Reshaping a nanobody against a helical patch of EthD

A phenylalanine on a helix marks this site on the target, the ethyl tert-butyl ether degradation protein EthD from Streptomyces. The binder is a 119-residue nanobody, numbered sequentially along its chain rather than by an antibody scheme. All structures and shifts in binding here are computed, and none has been measured.

Target sequence: MARYLLAVHTRPTPGMESEYHRWYDAFHLNEVLQVPDFVAAERYSLVESDRSPVLGDTSHLAVFTVASDDIGATMSAFRDAQKSMTRPACLDADSVTLSWWRPLTNPVSPAVTGHA

Starting nanobody: DVQLVESGGGLVQAGGSLRLSCAASGFTFSDYYMYWGRQAPGKGREWVSGILPDGSSTAYAKSVKGRFTISRDNAKNTLYLQMNNLKPEDTALYYCARDSDEPGGPDYWGQGTQVTVSS

Predicted complex (target, then binder):
Amino acid sequence: MARYLLAVHTRPTPGMESEYHRWYDAFHLNEVLQVPDFVAAERYSLVESDRSPVLGDTSHLAVFTVASDDIGATMSAFRDAQKSMTRPACLDADSVTLSWWRPLTNPVSPAVTGHA
Amino acid sequence: DVQLVESGGGLVQAGGSLRLSCAASGFTFSDYYMYWGRQAPGKGREWVSGILPDGSSTAYAKSVKGRFTISRDNAKNTLYLQMNNLKPEDTALYYCARDSDEPGGPDYWGQGTQVTVSS
């Protein structure tokens, strides 16, 4: 079973930021995690800098960890599940961008990278 | 003071049904996302089902989808969980919970009601 990430960039509808965060945290993360092979989720907000213009004025990232033997089937199951998911007014529907990622390395850390 | 009081648990044979209730007070119930969670002996807490503030959409854990139904009555400040076709693996302490007032803050939950399913 191989590990993958689904990265989802979104932003709230202007003026509905509190509702957007509540919906995402209390409801949406959990409904996505019920899709087969989805095993974990974590959310991030953008730390703005002069080098990171990404999806409009503000952007938020949800990262889902996926463990799958057939990523194509998992991607299809996610697409099917999305068809029944409510798109609330607090989500700027035009902001939604998603991408699937395969790891190129095992985890690397300073304590492991020394040379023998 | 936020209070959530669960009831309706008990001992039931496999294949049976139970209906859990959660009485809410101390906040405007209709403004909040509500959910049920459960904790089986020796296991961590598991999210079971959630519902939007107005009741217009629901979501379920894969292990209970098709068997459990979450609902709410905003006029009575009450959350429900109808549990059908119960299995021994559904044995757990069931909690209702309310979303935090602040991003990243702790959720509120009640003391729970025990559900025990015999084979």
């Amino acid at each position: 079973m191989a590990r993958y990430l689904l990265a989802v960039h979104t932003r709230p509808t202007p003026g509905m930021e509190s509702e957007y965060h509540r919906w995402y945290d209390a409801f949406h993360l959990n409904e996505v995690l019920q899709v087969p092979d989805f095993v974990a989720a974590e959310r991030y907000s953008l730390v703005e800098s002069d080098r990171s213009p990404v999806l409009g004025d503000t952007s938020h990232l949800a990262v889902f960890t996926v463990a799958s033997d057939d990523i194509g089937a998992t991607m299809s199951a996610f697409r099917d599940a999305q068809k029944s998911m409510t798109r609330p007014a607090c989500l700027d529907a035009d902001s939604v961008t998603l991408s699937w990622w395969r790891p190129l390395t095992n985890p690397v850390s300073p304590a492991v990278t020394g040379h023998a | 003071d936020v209070q959530l009081v669960e009831s309706g648990g008990g001992l039931v044979q496999a294949g049976g049904s139970l209906r859990l209730s959660c009485a809410a007070s101390g906040f405007t119930f209709s403004d909040y996302y509500m959910y049920w969670g459960r904790q089986a002996p020796g296991k961590g807490r598991e999210w079971v089902s959630g519902i939007l503030p107005d009741g217009s959409s629901t979501a379920y854990a894969k292990s209970v989808k098709g068997r459990f139904t979450i609902s709410r009555d905003n006029a009575k400040n009450t959350l429900y969980l109808q549990m059908n076709n119960l299995k021994p693996e559904d044995t757990a302490l069931y909690y209702c919970a309310r979303d935090s007032d602040e991003p990243g803050g702790p959720d509120y939950w009640g003391q729970g009601t025990q559900v025990t399913v015999s084979s």

That phenylalanine is F27, and three binder residues initially rest against it: Y33 in CDR1, and L52 and A59 in CDR2. Around them, binder S57 hydrogen-bonds to target T86, D99 in CDR3 meets target A26, and the framework residues W47 and K62 cover target N30 and Q34 between them. Each step alters the best design so far, the parent sequence, and is judged against it.

Step 1. For Y33→H + S57→P, the predicted outcome is a large loss of affinity. In the parent, Y33 lies across target R22, W23, A26 and F27, and S57 bonds to T86; the variant has no reliable pose. Histidine is smaller and more polar than tyrosine, while proline removes a hydroxyl and constrains the backbone, so either could be responsible.

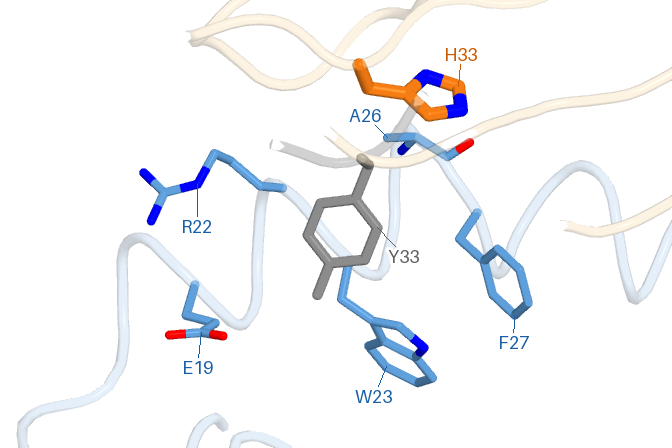
Y33→H beside target R22, W23, A26 and F27, with the old side chain gray, the new one orange and target residues blue. Each close-up shows one of several predicted models, with close polar atoms joined by dashes; the description keeps to bonds found in a majority of the models.

Step 2. The calculation places G50→F far below the parent sequence. This CDR2 glycine only grazes target F27, and with phenylalanine the binder cannot be placed with confidence. There is probably no room for a ring in that gap.

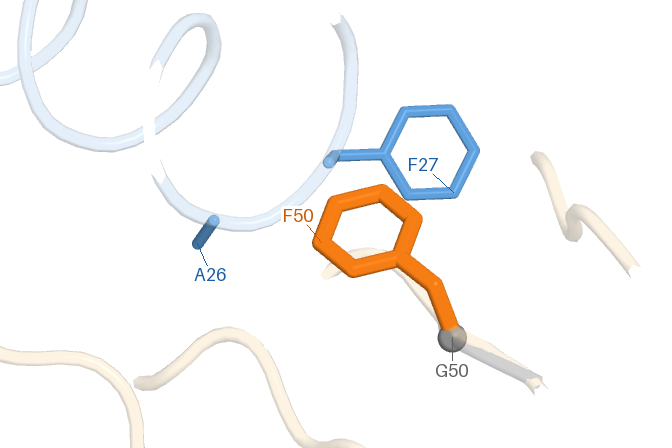
G50→F laid onto the parent's pose, near target A26 and F27.

Step 3. Compared with the parent sequence, Y33→W ranks far lower for predicted binding. No dependable arrangement replaces the tyrosine's contacts with target R22, W23, A26 and F27. The broader indole may not fit where the single ring does.

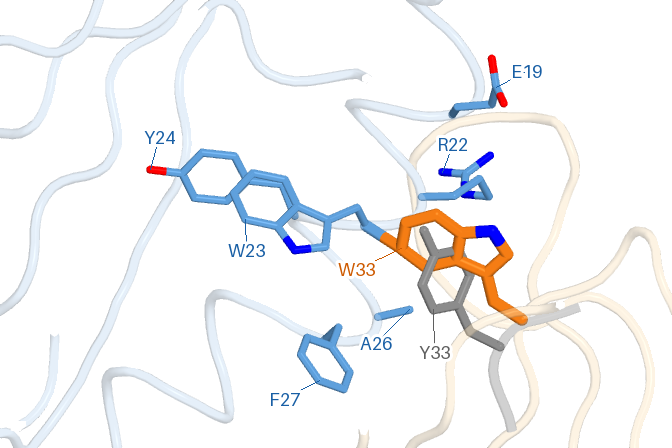
Y33→W with target R22, W23, Y24, A26 and F27.

Step 4. Should the binder carry S57→M, its affinity is expected to fall sharply. Methionine cannot reproduce the hydroxyl's hydrogen bond to target T86, and its length may crowd that loop, although the modelled complex is too uncertain to show a cause.

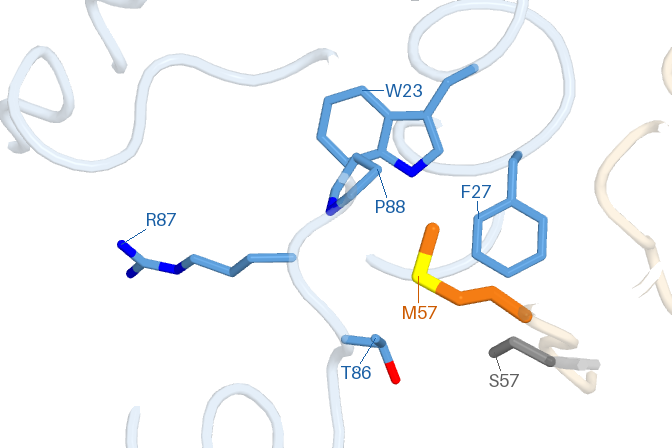
S57→M near target F27, T86, R87 and P88.

Step 5. A59→H is flagged for a large predicted loss of affinity. The alanine methyl tucks against target F27 and E31, whereas the histidine variant finds no convincing pose. A polar ring is plausibly too much for this space.

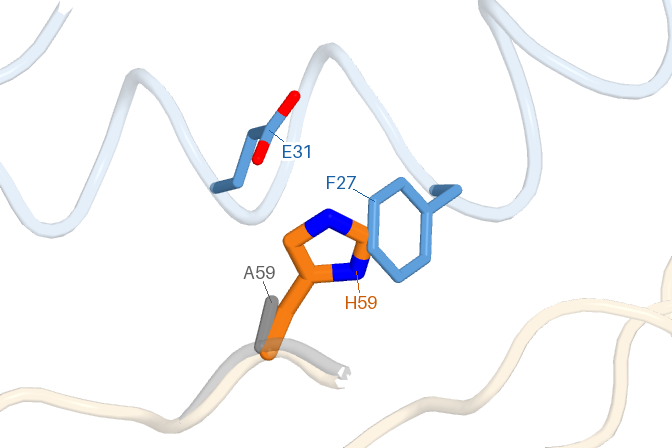
A59→H laid onto the parent's pose, beside target F27 and E31.

Step 6. For A59→W, the prediction is a steep drop in affinity. The compact contact with target F27 and E31 gives way to an uncertain placement of the whole binder. Tryptophan offers plenty of hydrophobic surface, which suggests that bulk is the difficulty.

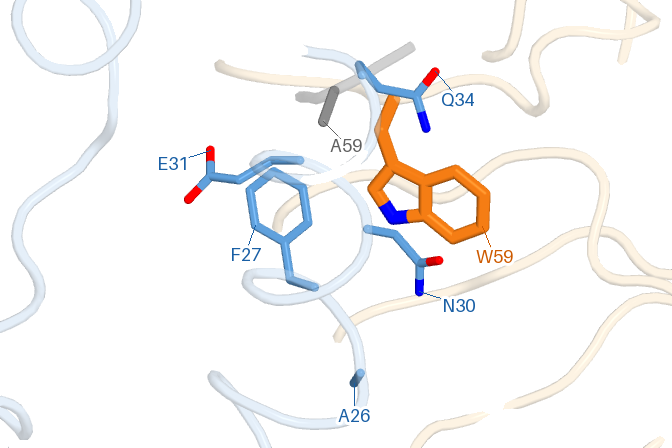
A59→W among target F27, N30, E31 and Q34.

Step 7. Modelling puts A59→D well beneath the parent sequence, with no trustworthy pose. In alanine's place, a carboxylate would sit between the ring of target F27 and the acid of E31, where it would probably lose water and meet repulsion. The starting design remains the parent.

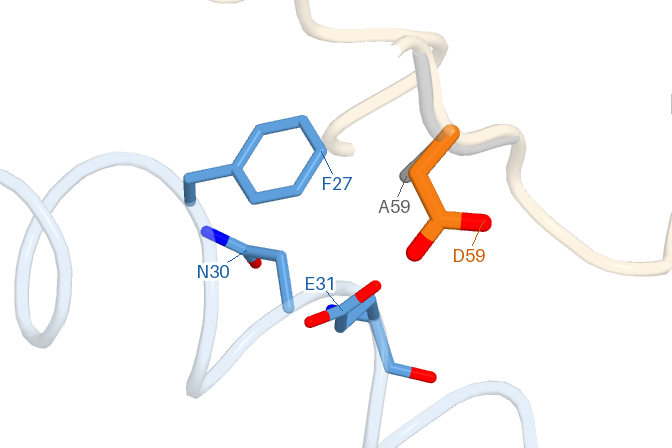
A59→D laid onto the parent's pose, with target F27, N30 and E31.

Step 8. Set against the parent sequence, S57→G ranks higher for predicted binding. The hydrogen bond to target T86 disappears, and glycine merely brushes F27 and T86, so that bond appears dispensable. The contacts do not explain the gain, though glycine may let CDR2 relax. G57 is carried forward.

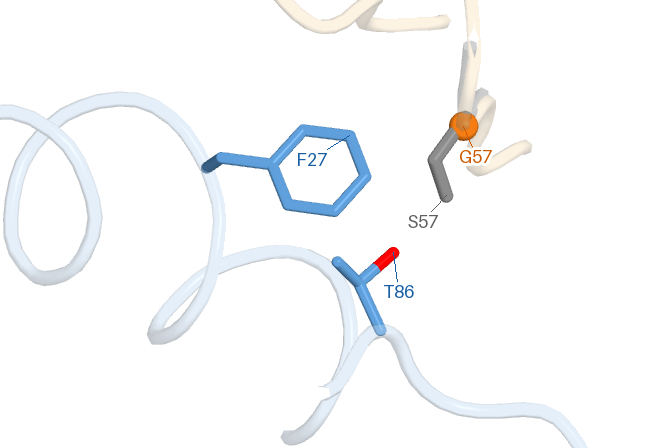
S57→G beside target F27 and T86.

Step 9. If the binder takes Y33→G, its computed affinity holds about steady. Glycine keeps none of the ring's contacts with target R22, W23, A26 and F27, and binder D99 comes near the like charge of target D25. Both look unfavorable, so the contacts leave this tolerance unexplained. The parent keeps Y33.

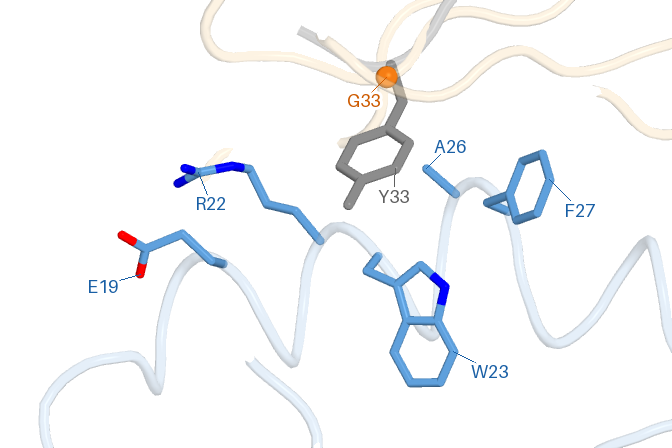
Y33→G with target E19, R22, W23, A26 and F27.

Step 10. Y33→F registers as roughly neutral for predicted affinity. Phenylalanine covers target R22, W23, A26 and F27 just as tyrosine does, implying that the hydroxyl adds little. The change is not retained.

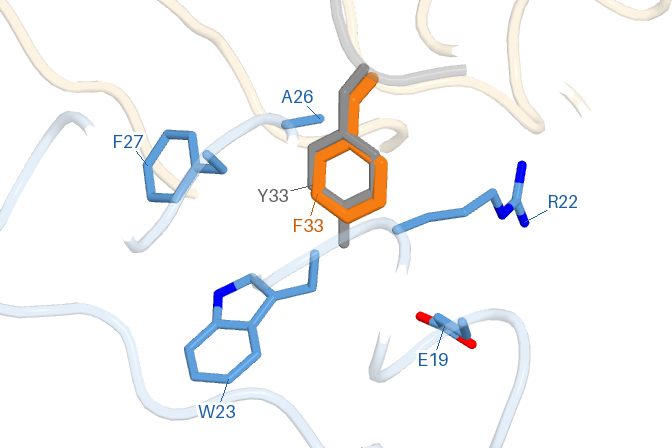
Y33→F beside target R22, W23, A26 and F27.

Step 11. For L52→M, the predicted outcome is a gain of affinity. Both side chains lie against target F27 and T86, so the partners are unchanged. Methionine is unbranched and more flexible, and may follow the surface between helix and loop more closely. M52 joins G57 in the parent sequence.

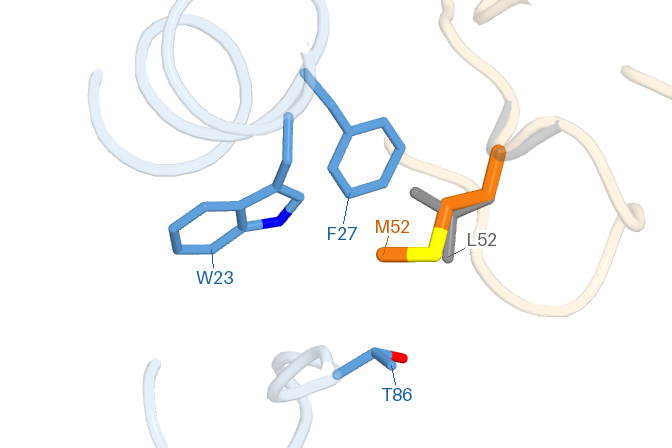
L52→M near target W23, F27 and T86.

Step 12. The calculation sets Y33→R + M52→S far below the parent sequence, and yields no credible pose. The ring spanning target R22, W23, A26 and F27 becomes a cation that could repel R22, while the methionine against F27 and T86 becomes short and polar. Both remove hydrophobic cover from F27, but their effects cannot be separated.

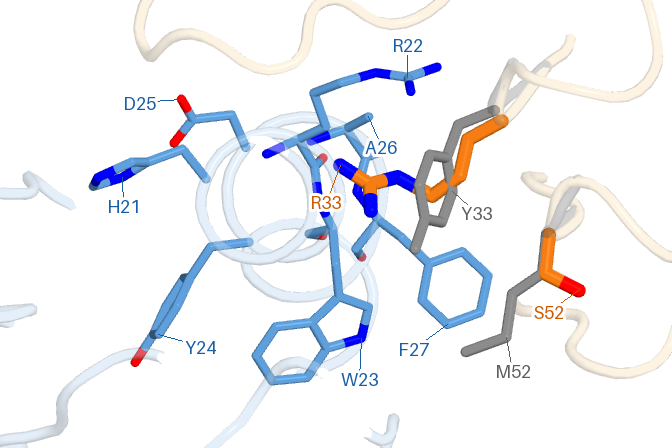
Y33→R + M52→S laid onto the parent's pose, with target residues H21 through F27.

Step 13. Compared with the present parent, Y33→G ranks far lower for predicted binding. The ring again leaves target R22, W23, A26 and F27, but now the binder has no well-defined placement. The same change is neutral in step 9, where the only difference is leucine at binder position 52. Its effect thus seems to depend on the background, for reasons the contacts do not reveal.

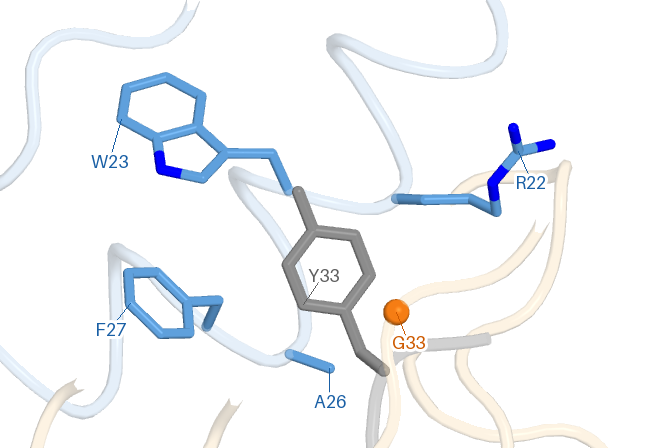
Y33→G with target R22, W23, A26 and F27.

Step 14. Should the binder carry Y33→G + D99→P, its affinity is expected to rise. G33 has no stable target contact, and position 99 trades a salt bridge with target R22 for proline packing against that residue, still touching A26. Binder Y35 now meets A26 too, and W47 hydrogen-bonds to its backbone, while binder K62 loses its packing against target Q34. Since step 13 tests G33 alone on the same parent, the recovery can be assigned to proline in this background; proline alongside Y33 is untested. Perhaps removing the tyrosine lets the helix settle closer, with proline providing a rigid, uncharged support. Both changes are kept.

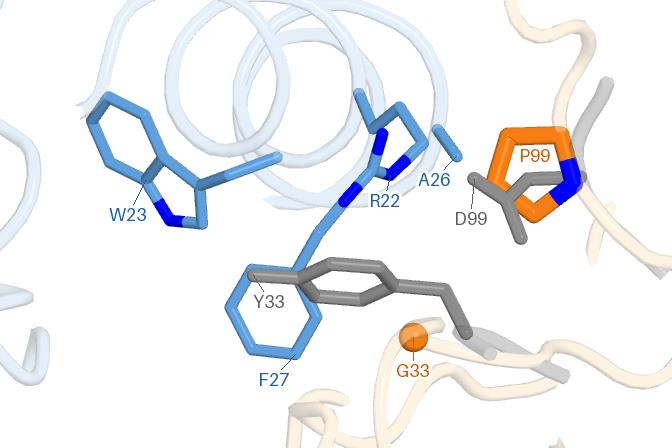
Y33→G + D99→P beside target R22, W23, A26 and F27.

Step 15. On this parent, A59→D is flagged for a large computed loss of affinity. Aspartate retains alanine's contacts with target F27 and E31, but brings its negative charge close to E31, supporting the repulsion proposed in step 7. Binder M52 gains contact with target W23, and binder G104 makes a backbone hydrogen bond to target D25, apparently without compensating. A59 stays.

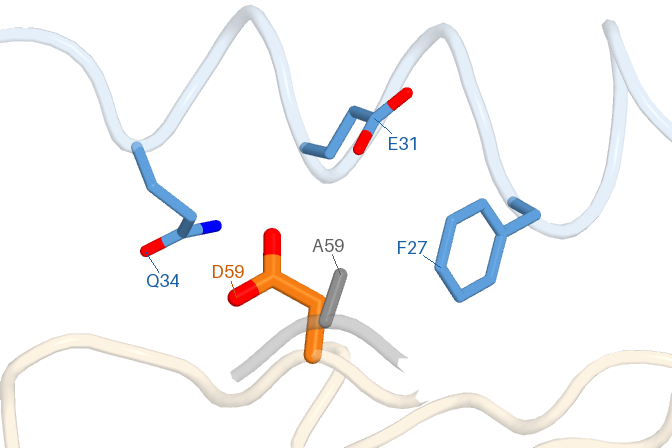
A59→D near target F27, E31 and Q34.

Step 16. For G57→S, the prediction is essentially unchanged affinity. Glycine's glancing contact with target F27 and T86 becomes a hydrogen bond to T86 again. Meanwhile binder M52 shifts from T86 to target W23, and binder G104 gains a backbone hydrogen bond to target D25. These exchanges may cancel, and glycine's advantage in step 8 does not show in this setting. The parent keeps G57.

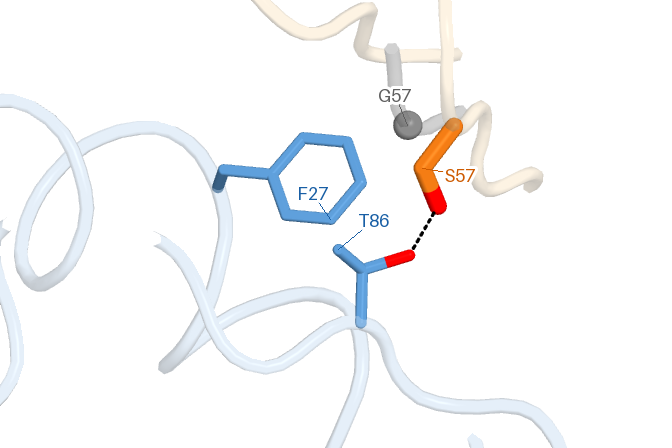
G57→S with target F27 and T86.

Step 17. Modelling places A59→I below the parent sequence. Isoleucine keeps the contacts with target F27 and E31 and adds N30, and binder M52 reaches target W23, but binder W47 loses its hydrogen bond to the A26 backbone. The branched side chain may wedge the helix away from the framework, so that extra contact brings a poorer fit. The change is dropped.

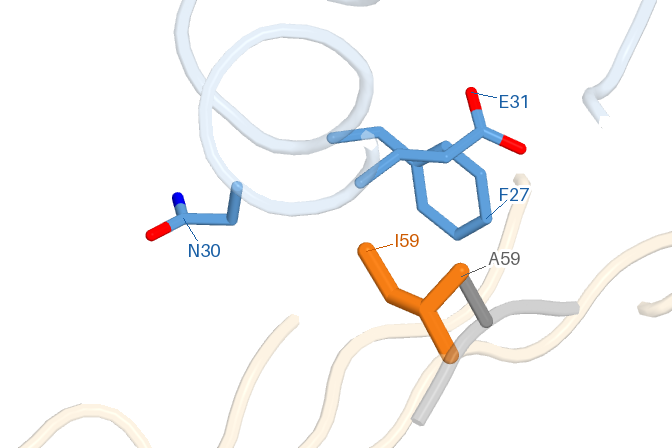
A59→I beside target F27, N30 and E31.

The best design overall comes from step 14 and carries Y33→G + L52→M + S57→G + D99→P. It ranks far above the start for predicted binding, with a confidently modelled interface.

Final nanobody: DVQLVESGGGLVQAGGSLRLSCAASGFTFSDYGMYWGRQAPGKGREWVSGIMPDGSGTAYAKSVKGRFTISRDNAKNTLYLQMNNLKPEDTALYYCARPSDEPGGPDYWGQGTQVTVSS

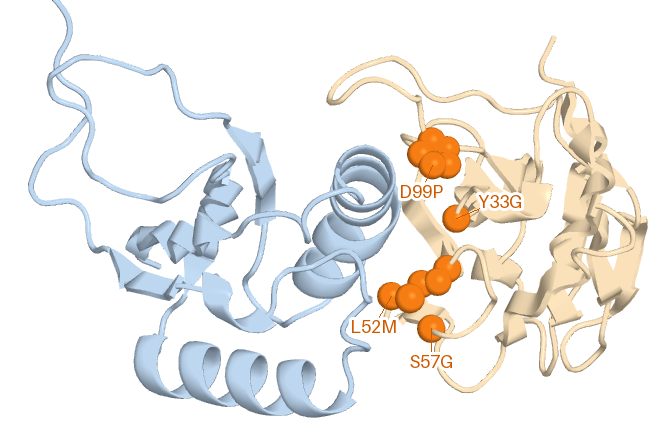
The whole final complex, with the target pale blue, the binder pale orange and the side chains that differ from the start as orange spheres.

For this target, the predictions favor a close, largely nonpolar fit around A26 and F27. Target F27 is best served by a flexible hydrophobic residue at binder position 52, methionine ahead of leucine, and by a small alanine at 59. Target A26 is met by binder Y35 and P99, with the W47 indole bonding to its backbone and resting against target N30 and Q34. At the edges, binder Y32 and P99 meet target R22, binder P103 meets H21, and binder K62 keeps a backbone hydrogen bond to Q34.

At binder position 57, glycine does at least as well as serine. Position 33 accepts tyrosine or phenylalanine in the earlier background, but the preferred arrangement is glycine there paired with proline at 99; with M52 present, that glycine should not be introduced alone. The predictions argue against phenylalanine at 50, tryptophan at 33 and methionine at 57, and against enlarging position 59 or placing an acid there, next to target E31.